Fitting a nanobody to a Kitasatospora carrier domain

A phenylalanine sits on a helix of the target, offering its aromatic ring to a binding partner. Around it lie other hydrophobic side chains and several acidic ones. The target is a carrier domain-containing protein from Kitasatospora, and the binder is a 125-residue nanobody. All structures and changes in binding described here are computed predictions, not measurements.

Target sequence: MNDPETRESVRAAWTAVLKAEPTSEEDNFFTAGGDSLGVVDLMERVEAALGIEFPLEAVFLDGRFGTVVAECSTRRAAASAGRS

Starting nanobody: QVQLQESGGGLVQAGGSLRLSCAASGRTDNILAMGWFRQAPGKEREFVAAILWRGGRTKYVDSVKGRFTISRDNSKNTVYLEMNSLKPEDTAVYYCGALVLEEGDSGEPEVYTYWGQGTQVTVSS

Folding the sequences together gives this model.
């Protein structure tokens, strides 16, 4: 997925919540120090930045930075396509 | 390290209600989230609902919003799915899942997903 605007928005939110930059696509939000309240904070920041519904199921199934970015990009593309 | 036991499935008429329960046992100190997925015959497993363990934020698939409610018992490691206004398309095996933070083989934190055995929900027209 090559969507640099979405990636940057997720990276910024992730960094704001965890107080640390993601080090790779494989970083898991929870093993990087996040908790359930941190996921709520991440969700709210990403939704505000991108105007999408945050893909909580991606965190549940995987939780990796790259996966969250990819799923956010998919939802952002779907939201744009649905506008008239 | 975590065992999930589901209950509450069954056969109901369209428009009816069921309440599913899932109790987690074992090494449950660091449950991060629990949720429900479902799989109808010939289809892939579909996300239904999830709840974050701290903070209590919930998420639902669009097709169940307003009809299903996920909740948890704050004093237990138990999640519930209250299903109302059931439709034949809700027919599926419902699986409980739990996302758990555990210490891995090398002492590093790792995240594991545990699944229950599933409980059948059948909605007849």
């Amino acid at each position: 997925m090559n969507d640099p605007e979405t990636r940057e928005s997720v990276r910024a939110a992730w960094t704001a919540v965890l107080k640390a930059e993601p080090t790779s696509e494989e970083d898991n939000f929870f093993t990087a120090g996040g908790d359930s309240l941190g996921v709520v904070d991440l969700m709210e920041r990403v939704e505000a930045a991108l105007g999408i519904e945050f893909p909580l199921e991606a965190v549940f199934l995987d939780g990796r930075f790259g996966t969250v970015v990819a799923e956010c990009s998919t939802r952002r593309a779907a939201a744009s396509a649905g506008r008239s | 390290q975590v065992q999930l036991q589901e209950s509450g499935g069954g056969l109901v008429q369209a428009g009816g209600s069921l309440r599913l329960s899932c109790a987690a046992s074992g090494r449950t100190d660091n449950i991060l989230a629990m949720g429900w997925f479902r799989q109808a015959p010939g289809k892939e497993r579909e996300f239904v609902a999830a709840i974050l363990w701290r903070g209590g934020r919930t998420k639902y698939v669009d097709s169940v919003k307003g009809r299903f409610t996920i909740s948890r018992d704050n004093s237990k490691n138990t999640v519930y799915l209250e299903m109302n206004s059931l439709k034949p398309e809700d027919t599926a095996v419902y699986y409980c899942g739990a996302l758990v933070l555990e210490e891995g083989d090398s002492g590093e934190p790792e995240v594991y997903t545990y699944w229950g055995q599933g409980t059948q929900v059948t909605v007849s027209s």

Numbering runs sequentially along each chain, not by an antibody scheme. In the starting model, that ring, target Phe60, meets binder Ala33, Phe37 and Leu99, while target Phe30 meets binder Leu32 and Leu99. The nanobody's CDR2 loop lies along the target helix carrying Ser36, Leu37 and Met43. Each mutant is built on and compared with the template, the best design so far, and mutations are always in the binder.

What does Pro109Gly do in CDR3?

Result: It is predicted to be neutral, and the template stays. Proline rests against target Thr31, which glycine hardly reaches, while binder Lys59 gains a salt bridge to target Glu53. The proline contact may be worth little, or its loss may be offset.

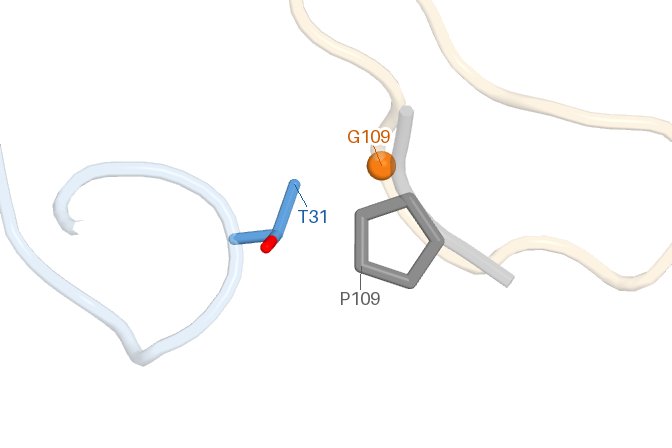
Pro109Gly beside target Thr31, with the old side chain in gray, the new one in orange and the target in blue. Dashes in these pictures mark polar contacts in a single prediction; the text follows the consensus of the predictions, so the two can differ.

How does Val111Thr fare, further along CDR3?

Result: The mutant scores level with the template and is not kept. Valine skims target Asn28, Phe30 and Thr31, whereas the similarly shaped threonine settles against Phe30, to no evident advantage.

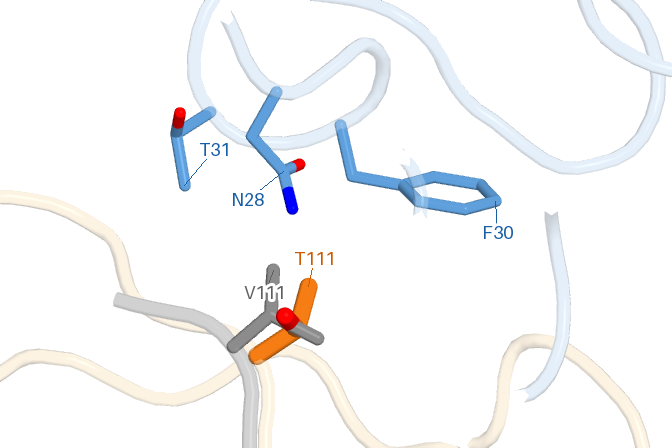
Val111Thr with target Asn28, Phe30 and Thr31.

What about Ala33Leu/Arg54Ser/Arg57Asp, spanning CDR1 and CDR2?

Result: This mutant outperforms the template in silico and replaces it. Leu33 brings a larger hydrophobic side chain to target Phe60. Ser54 stays against target Leu37 but loses the arginine's salt bridge to Asp35 and its packing with Ser36. Asp57 touches target Val40 as well as Met43, but sits near the like-charged Glu44. Since the charge changes look unfavorable, leucine is a plausible source of the gain, though it is not tested alone.

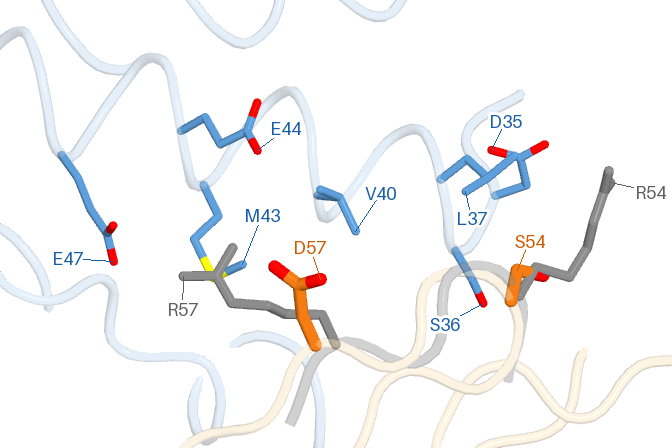
Arg57Asp and Arg54Ser with target Asp35, Ser36, Leu37, Val40, Met43, Glu44 and Glu47.

What follows from Ser54Ile/Pro109Gly?

Result: The pair scores below the template. Ile54 only grazes target Leu37, and Gly109 all but loses target Thr31. Other contacts rearrange, with binder Phe37 leaving target Leu61 and binder Asp57 leaving target Met43. Pro109Gly was neutral on the earlier template, so suspicion falls on the branched isoleucine or on the combination.

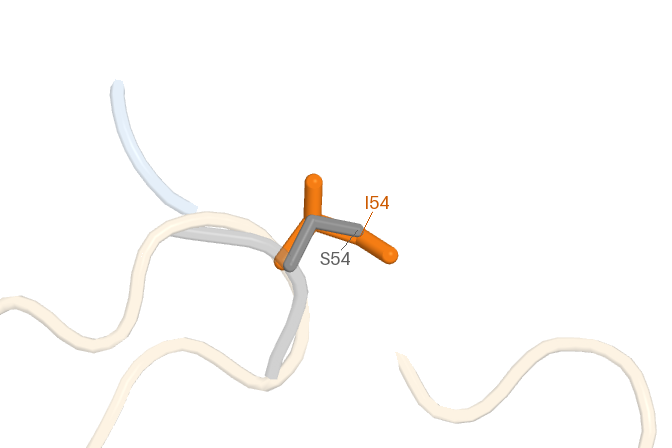
Ser54Ile, with the old binder laid onto the new pose and no target residue near enough to draw.

How does Leu99Phe affect the design?

Result: It is predicted to be strongly deleterious. Leu99, in CDR3, touches both target Phe30 and Phe60, and with phenylalanine there the nanobody cannot be placed reliably. A rigid ring may be too bulky for that space.

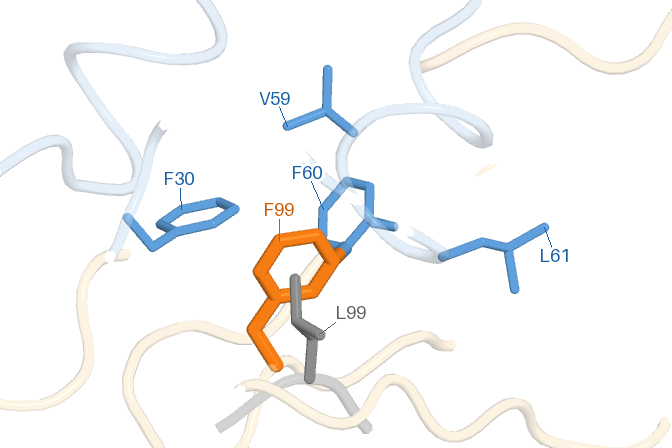
Leu99Phe with target Phe30, Val59, Phe60 and Leu61.

What does Leu32Glu do in CDR1?

Result: It scores above the template and is carried forward. Leucine lay against target Phe30 and hydrogen-bonded to Ser36 through its backbone. Glutamate keeps the Phe30 contact, adds one with Asp35, and hydrogen-bonds to both the backbone and side chain of Ser36. That serine lies at the start of a helix, where free backbone NH groups welcome a carboxylate, which may explain the gain. Binder Ser54 also picks up hydrogen bonds to it.

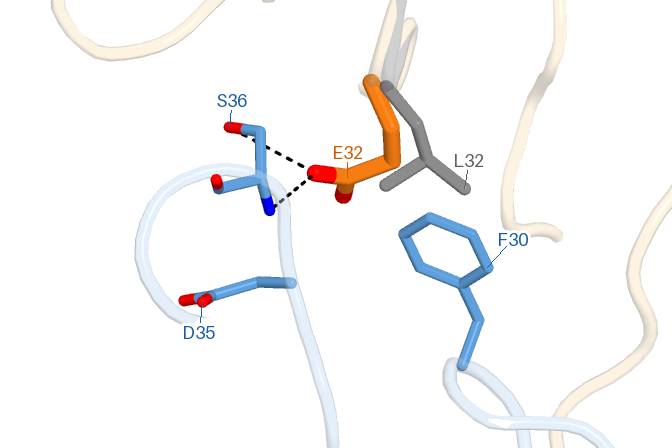
Leu32Glu with target Phe30, Asp35 and Ser36.

What happens with Leu33Phe/Gly97His/Thr113Asp?

Result: The mutant underperforms badly in silico and has no dependable pose. In the template all three positions face target Phe60: Leu33 packs against it, Gly97 brushes it, and Thr113 both touches it and hydrogen-bonds to its backbone. Added rings and a charge may crowd this hydrophobic spot, but their effects cannot be separated.

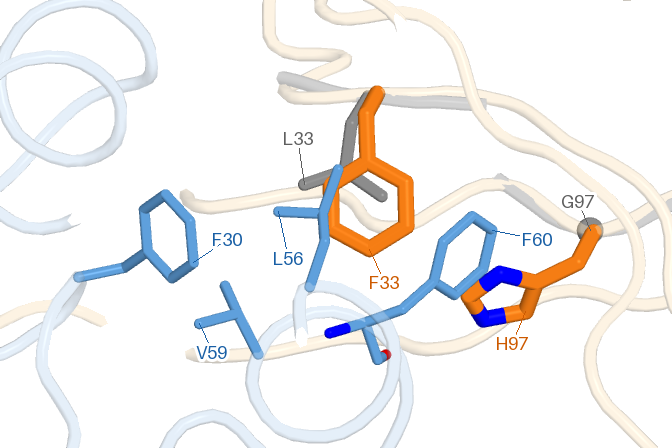
Leu33Phe and Gly97His, laid onto the earlier design's pose, with target Phe30, Leu56, Val59 and Phe60.

How does Glu32Gly compare?

Result: It scores far below the template, and the position of the nanobody becomes uncertain. Glycine has no side chain to bond with target Ser36 or cover Phe30 and Asp35, and it may also loosen CDR1.

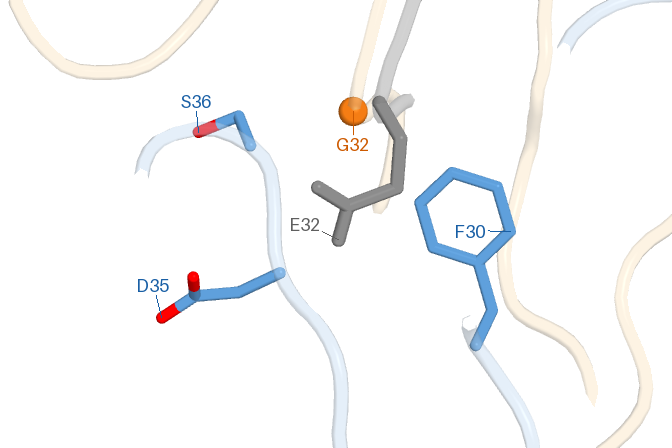
Glu32Gly with target Phe30, Asp35 and Ser36.

What does Leu99Phe do now that the template carries Glu32?

Result: Again it is predicted to be strongly deleterious, with no trustworthy pose. The added hydrogen bonds apparently cannot make up for disturbing the leucine's fit against target Phe30 and Phe60.

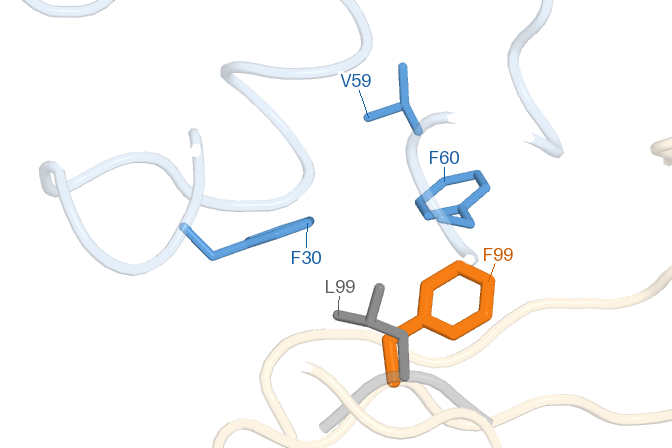
Leu99Phe with target Phe30, Val59 and Phe60.

What comes of Glu32Tyr/Pro109Asn?

Result: This pair scores far below the template. Glu32 held target Ser36 and Pro109 met target Thr31, but the mutant gives no reliable complex to compare. Given the earlier single mutations at these positions, trading the carboxylate for a large ring seems the likelier cause.

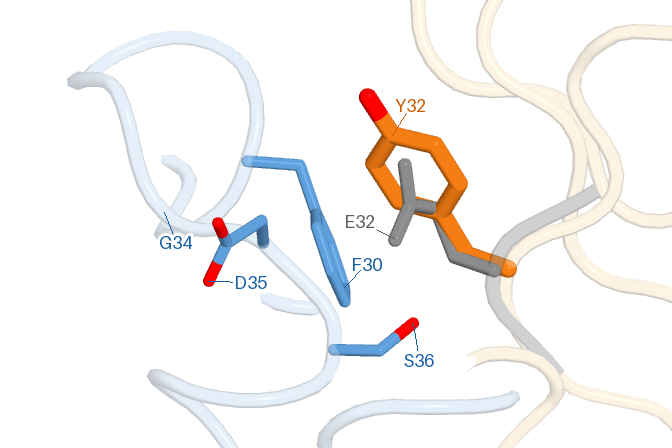
Glu32Tyr with target Phe30, Gly34, Asp35 and Ser36.

What is the effect of Leu33Gly?

Result: The mutant underperforms the template in silico. Glycine scarcely reaches target Phe60, and binder Thr113 stops packing against that residue too. This single change supports the idea that leucine's bulk is useful here.

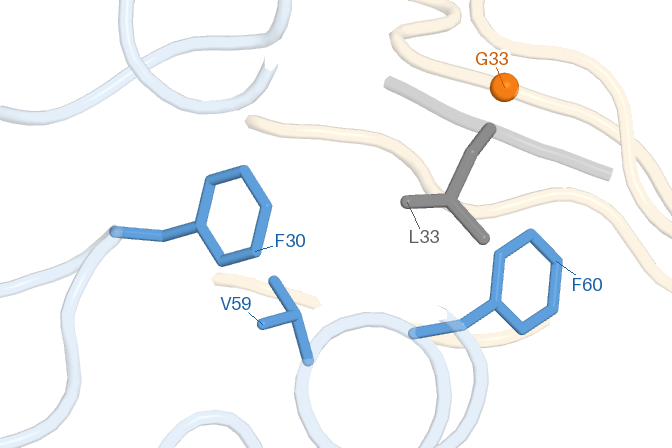
Leu33Gly with target Phe30, Val59 and Phe60.

How does Thr113Ile fare in CDR3?

Result: It is predicted to be beneficial and joins the template. Isoleucine gives up threonine's hydrogen bond to the backbone of target Phe60, but lies against both Phe60 and Leu61. Binder Leu52 also gains contact with target Val40. On this greasy patch, wider hydrophobic cover seems worth more than the polar bond.

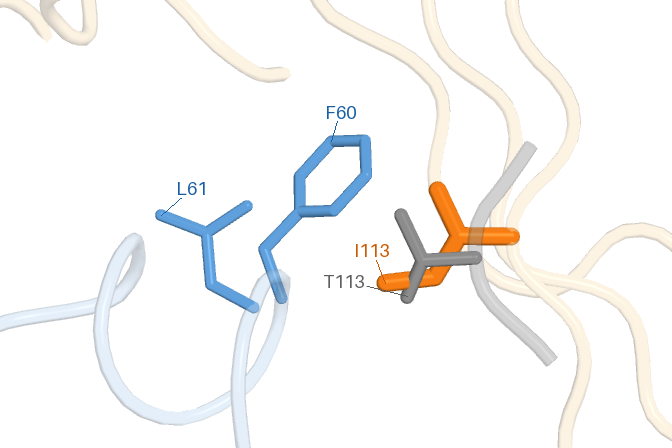
Thr113Ile with target Phe60 and Leu61.

What about Leu33Asp?

Result: It scores far below the template, and the pose changes. Leu33 sat among target Phe30, Leu56 and Phe60. Aspartate instead hydrogen-bonds to target Ser36, close to the like-charged Asp35. The cost of burying a charge in the hydrophobic cluster probably drives the shift.

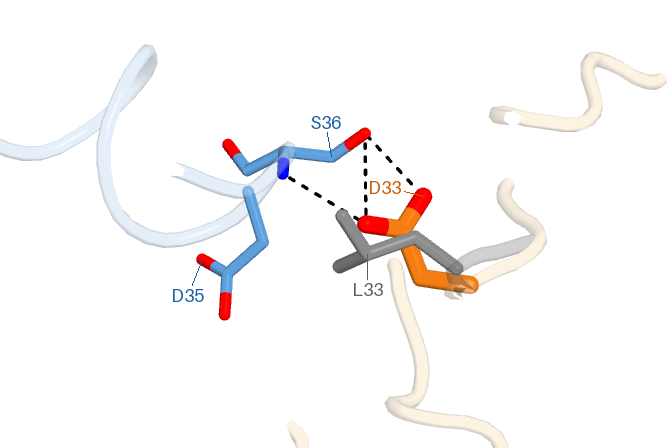
Leu33Asp with target Asp35 and Ser36, the old binder laid onto the new pose.

What does Glu32Ala/Pro109Phe/Tyr112Phe do?

Result: The combination is predicted to be deleterious. Ala32 retains only a backbone hydrogen bond to target Ser36, Phe109 makes marginal contact with target Thr31, and position 112 has no consistent partner before or after. Losing the glutamate's contacts is a reasonable explanation, though the other mutations may contribute.

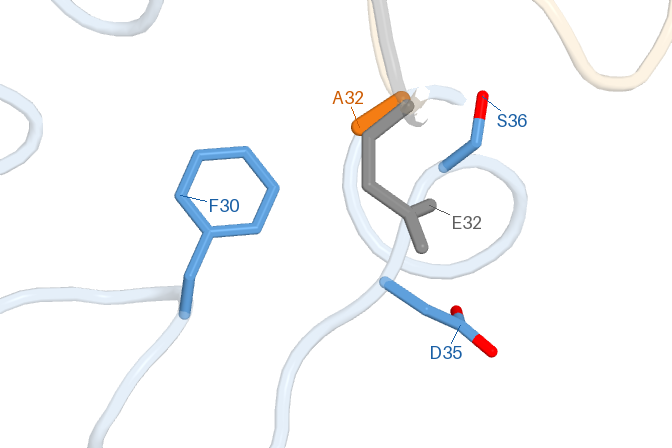
Glu32Ala with target Phe30, Asp35 and Ser36.

How does the CDR1 pair Leu33Ile/Gly35Asn compare?

Result: It underperforms in silico by a wide margin. Ile33 keeps target Phe30 and Phe60 but loses Leu56, while Asn35 sets a polar amide against Phe60, which glycine only skimmed. Binder Ala50 and Trp115 lose target Phe60 and Leu61, respectively. Either mutation could be upsetting a close fit.

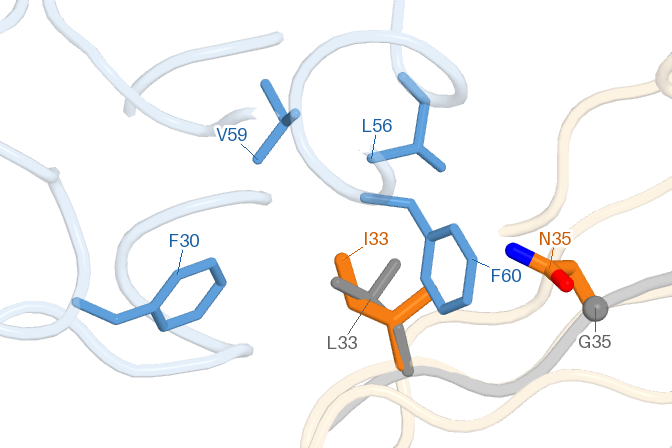
Leu33Ile and Gly35Asn with target Phe30, Leu56, Val59 and Phe60.

What happens with Asp57Arg/Leu101Thr?

Result: The mutant scores above the template and takes its place. The restored Arg57 touches target Val40 and Met43 as aspartate did, but turns the like-charge encounter with Glu44 into a salt bridge. Position 101 contacts target Phe30 either way. The charge reversal is the more obvious explanation, although the pair does not isolate it.

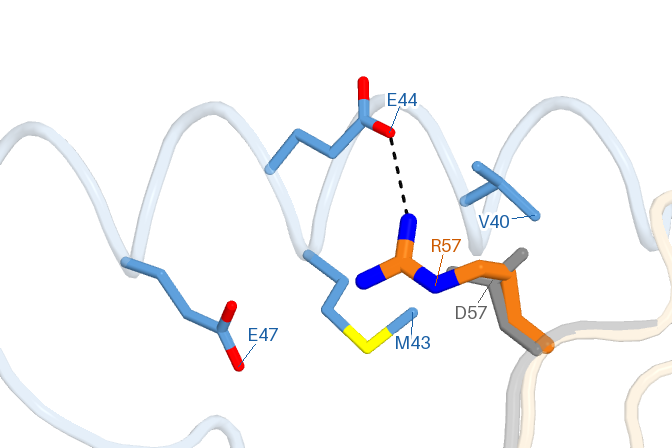
Asp57Arg with target Val40, Met43, Glu44 and Glu47.

What is the effect of Lys59Met/Leu99Met?

Result: The pair is predicted to be strongly deleterious. Met59 still lies against target Glu53 and Leu56, but cannot make lysine's salt bridges to Glu47 and Glu53. Met99 keeps both target phenylalanines. The lost charge may be responsible, yet a more flexible side chain at 99 could matter too.

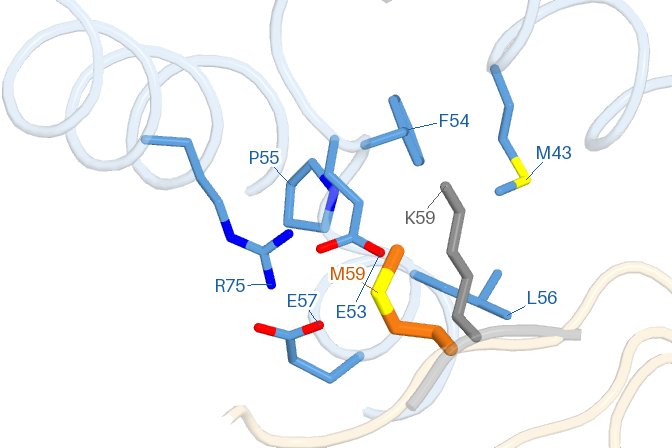
Lys59Met with target Met43, Glu53, Phe54, Leu56 and neighboring residues.

How does Ser54Asn/Leu99Tyr/Pro109Thr fare?

Result: It scores far below the template. Asn54 adds hydrogen bonds to target Ser36, Tyr99 keeps both target rings and bonds to Asn28, and Thr109 still meets target Thr31. However, binder Glu32 loses its bond to the Ser36 side chain, and binder Val111 moves from target Phe30 and Thr31 to Asn28. The contacts do not fully explain so large a drop, though it fits the poor showing of phenylalanine at 99.

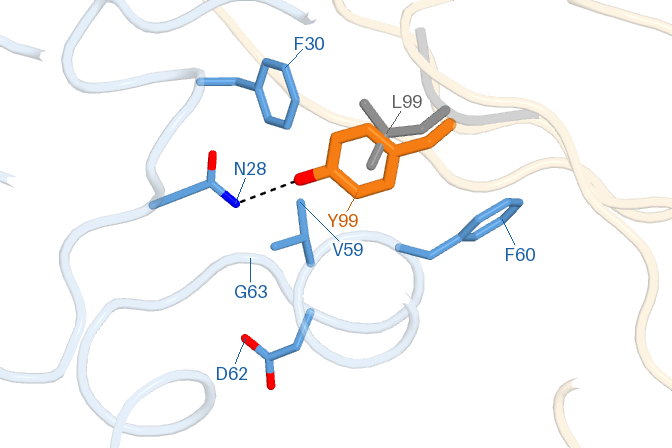
Leu99Tyr with target Asn28, Phe30, Val59, Phe60 and neighboring residues.

What does Leu52Val/Ser54His/Lys59Thr do in CDR2?

Result: It is predicted to be neutral, so the template stands. Val52 keeps leucine's partners, and His54 touches target Ser36 as well as Leu37. Thr59 retains only target Leu56, and the salt bridges from binder positions 57 and 59 disappear. New packing, of binder Leu33 on target Val59 and binder Ala50 on target Leu56, may compensate. Lysine at 59 thus appears replaceable, at least in this company.

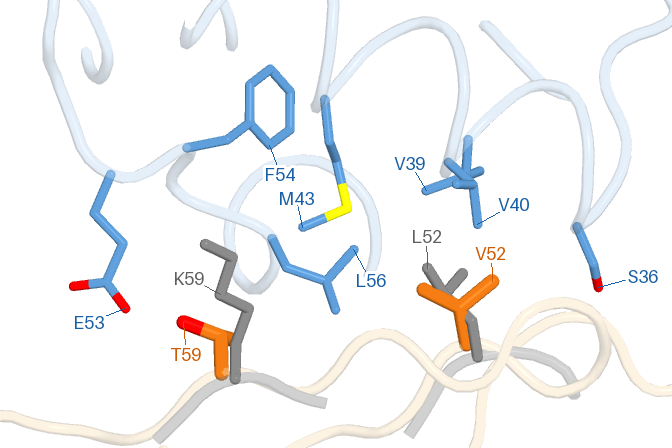
Leu52Val and Lys59Thr with target Ser36, Val39, Val40, Met43, Glu53, Phe54 and Leu56.

The best design overall is Leu32Glu/Ala33Leu/Arg54Ser/Leu101Thr/Thr113Ile, with position 57 back at its original arginine. It scores far above the starting nanobody, and its interface is predicted with confidence.

Final nanobody: QVQLQESGGGLVQAGGSLRLSCAASGRTDNIELMGWFRQAPGKEREFVAAILWSGGRTKYVDSVKGRFTISRDNSKNTVYLEMNSLKPEDTAVYYCGALVTEEGDSGEPEVYIYWGQGTQVTVSS

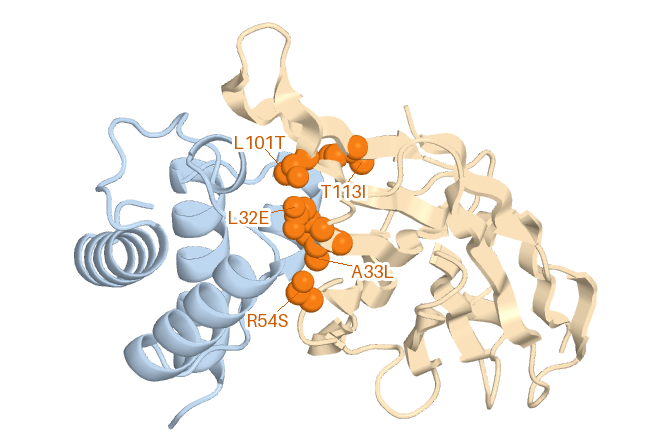
The whole final complex, with the target in pale blue, the binder in pale orange and side chains that differ from the start as orange spheres.

The predictions favor, above all, a snug hydrophobic cover for target Phe30, Leu56, Phe60 and Leu61. Leucines at binder positions 33 and 99 and isoleucine at 113 supply it, helped by framework Phe37 and Trp115. Beside that patch they favor glutamate at 32, hydrogen-bonded to target Ser36 at the start of its helix. Binder Arg57 and Lys59 suit the acidic edge formed by target Glu44, Glu47 and Glu53, although one mutant holds level without their salt bridges. Binder positions 109 and 111 each tolerate the single mutation tried there.

The changes to avoid, by these predictions, are an aromatic ring at 99, glycine or aspartate at 33, and removal of the glutamate at 32. Larger residues in place of binder Gly35 and Gly97, next to target Phe60, also deserve caution, though they appear only alongside other mutations.